Interviewer: The target is the sporulation lipoprotein YhcN/YlaJ from Psychrobacillus: MKRLLILLTLTLLVTACGSVNENIKAEMHGDVEQVLTTIETSLEMDREPTSEEWETFNEYKEKYDSKLSDGELSDDERLLDTLVEGLISKVDNKQSLDSADKRLKGEIEEIRTFMEKGEY

The starting nanobody, numbered sequentially along its chain, is: QVQLQESGGGLVQAGGSLRLSCAASGRTFTILSMGWFRQAPGKEREFVATVYGFTGIIVYADFVKGRFTLSRDNAKNMVYLQMNSLKPEDTAVYYCGADVLERGGGGFEFQEYWGQGTQVTVSS

The predicted pose of the binder on its target:
Amino acid sequence: MKRLLILLTLTLLVTACGSVNENIKAEMHGDVEQVLTTIETSLEMDREPTSEEWETFNEYKEKYDSKLSDGELSDDERLLDTLVEGLISKVDNKQSLDSADKRLKGEIEEIRTFMEKGEY
Amino acid sequence: QVQLQESGGGLVQAGGSLRLSCAASGRTFTILSMGWFRQAPGKEREFVATVYGFTGIIVYADFVKGRFTLSRDNAKNMVYLQMNSLKPEDTAVYYCGADVLERGGGGFEFQEYWGQGTQVTVSS
């Protein structure tokens, strides 16, 4: 009961009034959103990702490396995976660069917009 | 196979202004981001500003504090850095950098390109 109420109060009702990229399956959209939200949490808390958060990134990479190898991804899904794995790599190599958090946030917004509006 | 060419560097007195330009040229590429980094002698290369190709979002380093403005001309694959209120601390080689998506034999390939750099010198 308490967990259900917390989930309902923390779940923003995002009215999807905009378009979604039809070439990206709902499963991949959800998996990518989990990665983006996980990165945002570590940025908001001004800390490195936890071991559990890295498990999330690794599970994403394993799943989509497999789907890529099996030929299951559309062209847009391949591009999306390239962007997301590039983002994860930049989280791993966040050392020494000024404004790294701002740059990661910019890339997160780029990826979300791609999932809404389509390929370049 | 992308080439980045900077221009607009030079010597200027403190308080002055310069405008840097960077043009990307080549075939069969999409610019994901394009922007400016700088490196002073004995220091690491540091981020100045970038613009993202799809959203148009511009990110500035904290030290910019409104003194620099990045703009782009998508039709020409160019970015411009207007630098105002220059300080001696801004003296550095300024590099144009771009993250580019190129189509390869097995799909899309991410590539990072850099220009040769242009010297900005701010005298006190």

Designer: All structures and outcomes here are computed, not measured.

Interviewer: Y52H/V59D changes CDR2, where Y52 hydrogen-bonds to the target's R103 backbone and rests against G106 and E107, while V59 touches target K102. Should this candidate keep, gain or lose binding?

Designer: It is likely to lose binding. No reliable pose emerges, and either mutation could be responsible.

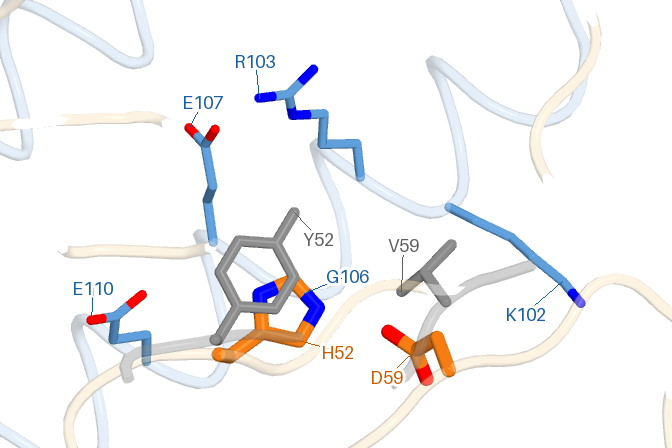
Y52H/V59D near target K102, R103, G106 and E107, with old side chains gray, new ones orange and target residues blue. The close-ups each come from a single predicted structure, whose polar contacts are dashed; a bond that most other predictions lack is treated as absent in the text.

Interviewer: The binder's T55, in CDR2, touches target E109, E110 and T113, hydrogen-bonding to E110. Does T55S favour binding or disfavour it?

Designer: The prediction favours it, making this the running best. Serine keeps the E110 bonds and binder Y52 now reaches E110, though binder D99 loses its salt bridge to target K90. Shedding a methyl group may let the loop settle against the helix.

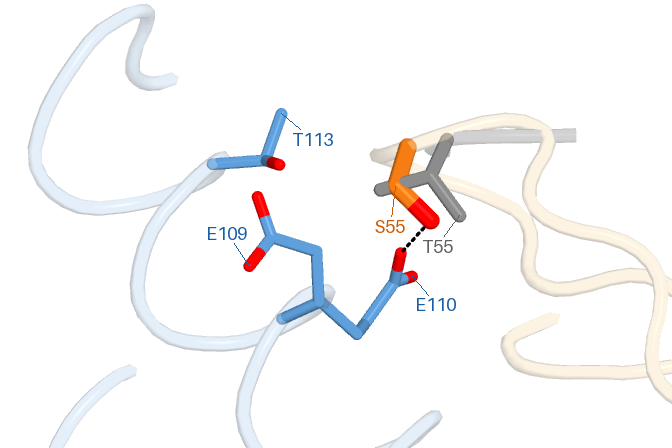
T55S beside target E109, E110 and T113.

Interviewer: In CDR3, L101 rests on the target's L79. Would L101I help or hurt?

Designer: Neither, really, in the prediction, so leucine stays. Isoleucine also touches L79, suggesting either hydrophobic shape serves.

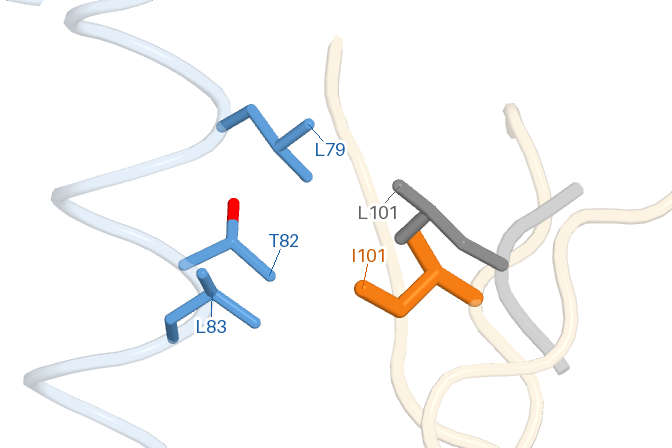
L101I beside target L79, T82 and L83.

Interviewer: T30, in CDR1, grazes target Y120, and binder S55 bonds to target E110. Weaker or stronger with T30S/S55R?

Designer: Predicted to be much weaker, without a dependable pose. Arginine may be too large for serine's place, but the mutations aren't separated.

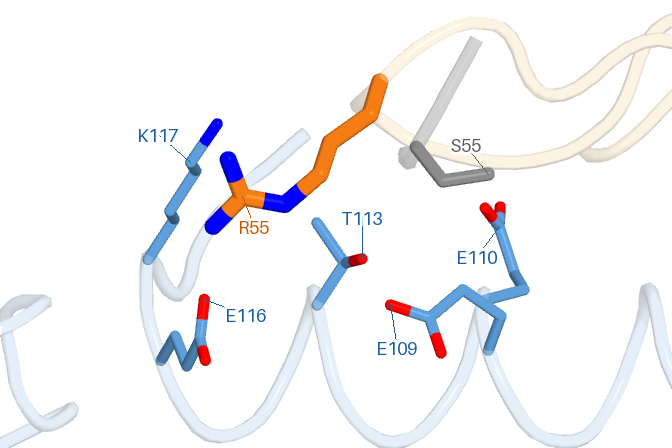
S55R overlaid on the earlier pose, near target E109, E110 and T113.

Interviewer: What is expected of Y52S, replacing the tyrosine that bonds to the target's R103 backbone and lies along G106, E107 and E110?

Designer: A large loss of binding, and no convincing pose. Serine probably can neither cover the helix at G106 nor reach that backbone.

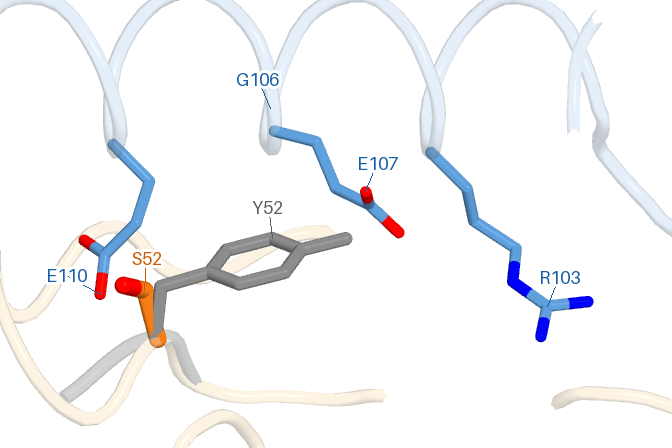
Y52S overlaid on the earlier pose, near target R103, G106, E107 and E110.

Interviewer: F54, in CDR2, touches target E110, F114, E119 and Y120; F110, in CDR3, touches target T82 and L83. Is F54L/F110Y favoured or disfavoured?

Designer: Strongly favoured in the prediction, and both enter the running best. L54 retains the backbone bond to target E110 and nestles against T113, F114 and Y120. The new hydroxyl of Y110 allows a hydrogen bond to target K90. Either could account for the gain.

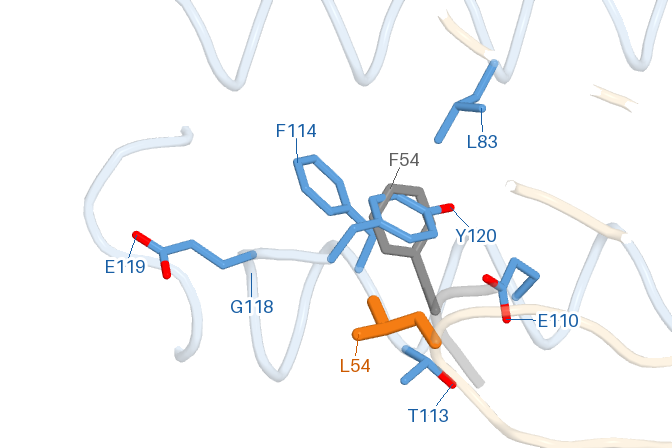
F54L among target E110, T113, F114 and Y120.

Interviewer: Would Y110H, replacing that partner of target K90, help or hurt?

Designer: Neither is predicted, so tyrosine stays. Histidine gives up K90 and touches target T82, which suggests the K90 bond is dispensable.

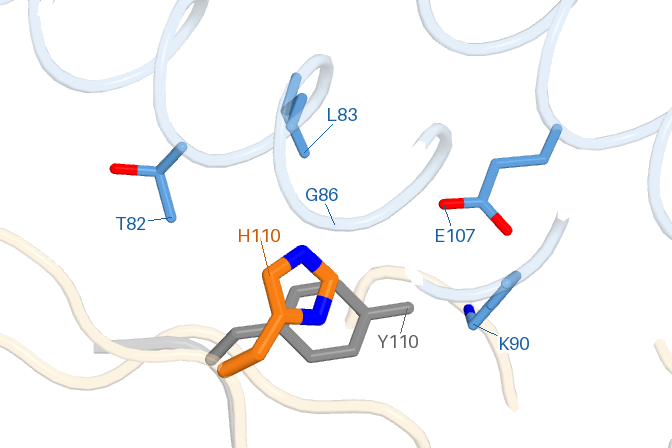
Y110H near target T82, L83 and K90.

Interviewer: L32, in CDR1, contacts target L83, and I57, in CDR2, contacts target E109. Weaker or stronger with L32Y/I57T?

Designer: Far weaker, as modelled. Y32 finds no lasting contact and T57 only brushes E109. The pose shifts, and framework residues F37 and F47 lose contacts with target R103 and D98, respectively. Tyrosine may crowd leucine's site, though threonine could contribute.

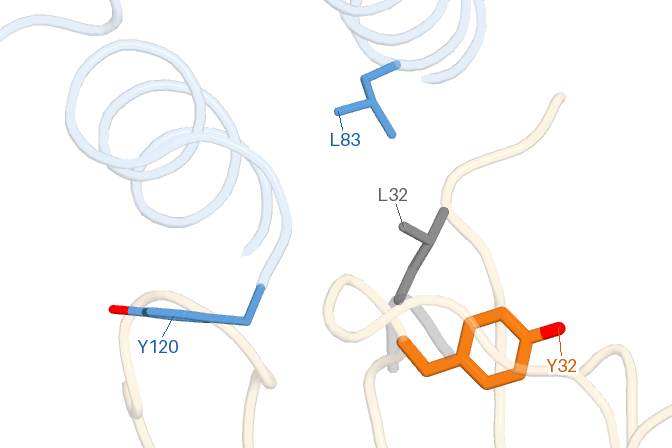
L32Y near target L83 and Y120.

Interviewer: L32Y/L54F replaces the leucine on target L83 and the one against target T113, F114 and Y120. Is binding expected to hold, rise or fall?

Designer: It is likely to fall sharply, with no trustworthy pose. Earlier designs dock with F54, so I suspect Y32, although the reversion may also cost something.

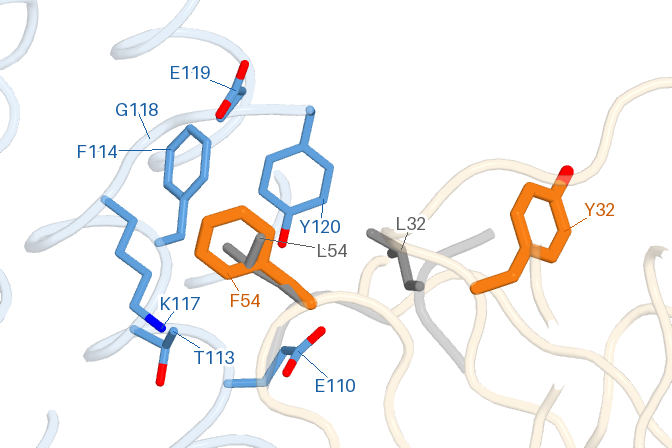
L54F from L32Y/L54F, near target E110, T113, F114 and Y120.

Interviewer: G53, in CDR2, hydrogen-bonds through its backbone to target E110. Does G53W favour binding or disfavour it?

Designer: Neither, the prediction suggests, and glycine stays. The backbone bond persists and the ring adds no contact, perhaps because it points away from the target.

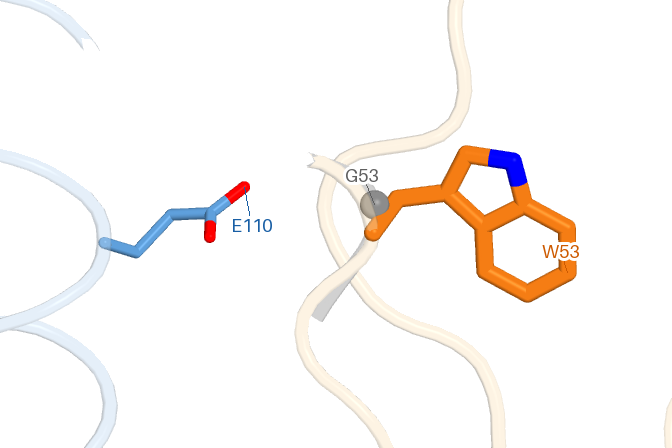
G53W beside target E110.

Interviewer: F108, in CDR3, lies against target R78, L79 and T82. Would F108Y help or hurt?

Designer: Little change is predicted, so it isn't kept. Tyrosine touches only L79, but the binder's R103 also moves clear of the like-charged target R78, possibly compensating.

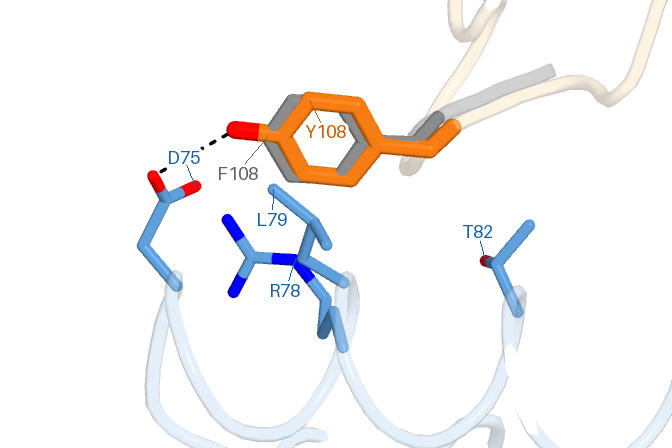
F108Y near target D75, R78, L79 and T82.

Interviewer: Binder L54 sits against target T113, F114 and Y120, and I57 against target E109. Weaker or stronger with L54K/I57N?

Designer: Much weaker in the model. The binder shifts, leaving K54 just grazing target Y120 and N57 just grazing E110. Binder D99 and E112 form salt bridges with target R103, apparently without making up for the lost hydrophobic packing. Neither mutation can be singled out.

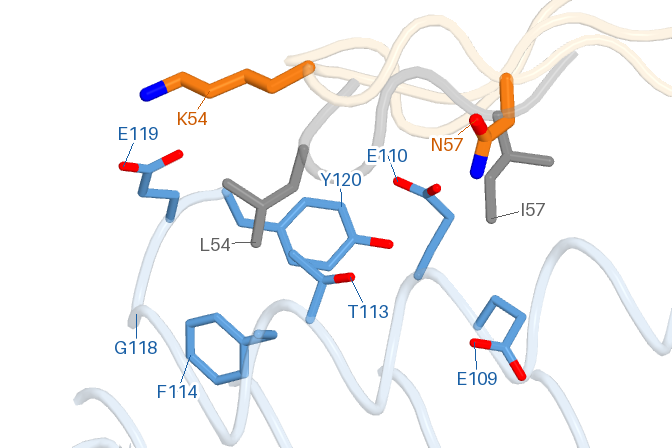
L54K/I57N near target E109, E110, F114 and Y120.

Interviewer: How is binding expected to respond to L32Y/Y110L, which changes the residues touching target L83 and K90?

Designer: With a steep drop and no credible pose. Every candidate carrying L32Y fares badly, which implicates it, although it never appears alone.

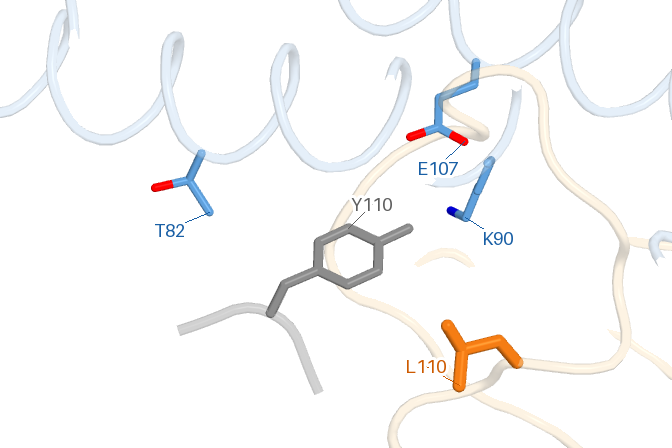
Y110L overlaid on the earlier pose, near target T82, K90 and E107.

Interviewer: Binder S55 touches target T113 and hydrogen-bonds to E110. Does S55K favour binding or disfavour it?

Designer: The prediction strongly disfavours it and yields no reliable pose. Lysine might seem to suit nearby glutamates, but the results with serine, threonine, arginine and lysine together suggest this site needs a short side chain with a hydroxyl.

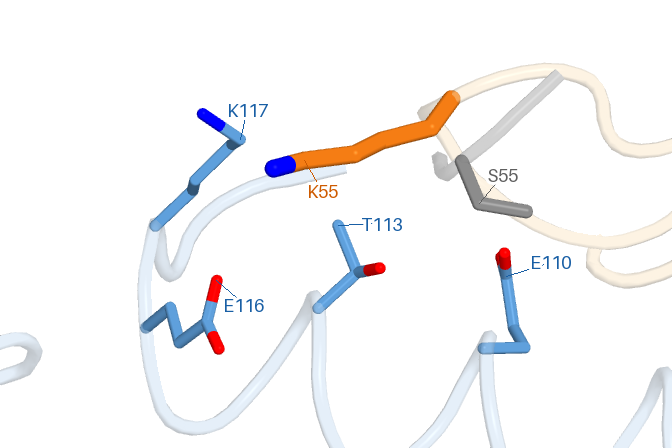
S55K overlaid on the earlier pose, near target E110, T113, E116 and K117.

Interviewer: Would I57W, replacing the isoleucine on target E109, help or hurt?

Designer: It is predicted to hurt. Tryptophan keeps E109 and also reaches target G106, so the contacts don't explain the loss.

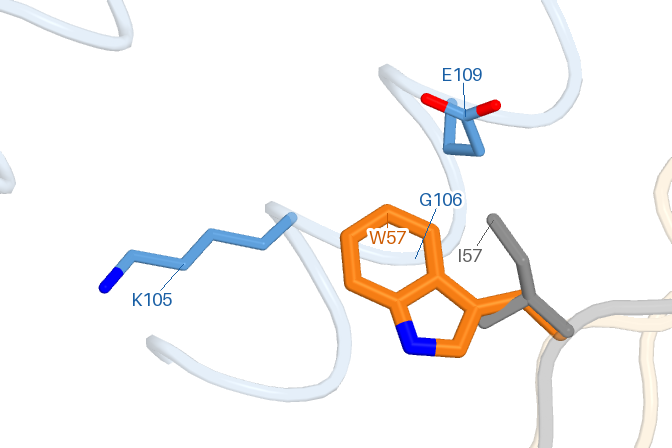
I57W near target K105, G106 and E109.

Interviewer: Which design comes out best overall?

Designer: The one carrying F54L/T55S/F110Y, predicted to bind far better than the start: QVQLQESGGGLVQAGGSLRLSCAASGRTFTILSMGWFRQAPGKEREFVATVYGLSGIIVYADFVKGRFTLSRDNAKNMVYLQMNSLKPEDTAVYYCGADVLERGGGGFEYQEYWGQGTQVTVSS

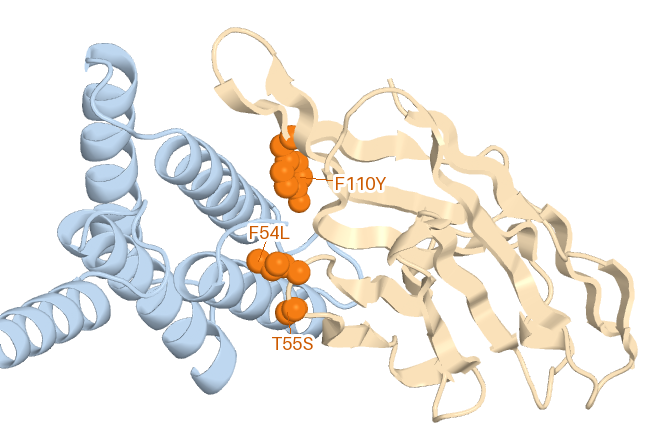
The final complex, with target pale blue, binder pale orange and side chains differing from the start as orange spheres.

Interviewer: What does this target want from a binder?

Designer: The predictions favour CDR2 fitted closely to the target helix around E110: tyrosine at binder position 52, a small hydroxyl side chain at 55, and backbone hydrogen bonds from 53 through 55. The best design has leucine at 54 against target F114 and Y120, leucine at 32 on target L83, and isoleucine at 57. Its framework F37 and F47 rest on target R103, while binder D62 and D99 pair with target K102 and K90.

Binder position 53 tolerates bulk, and CDR3 accepts similar side chains at 101, 108 and 110. The predictions argue against shrinking 52, long basic residues at 55 and tryptophan at 57. Less certainly, since they appear only in pairs of mutations, they also discourage tyrosine at 32, lysine at 54 and small polar residues at 57.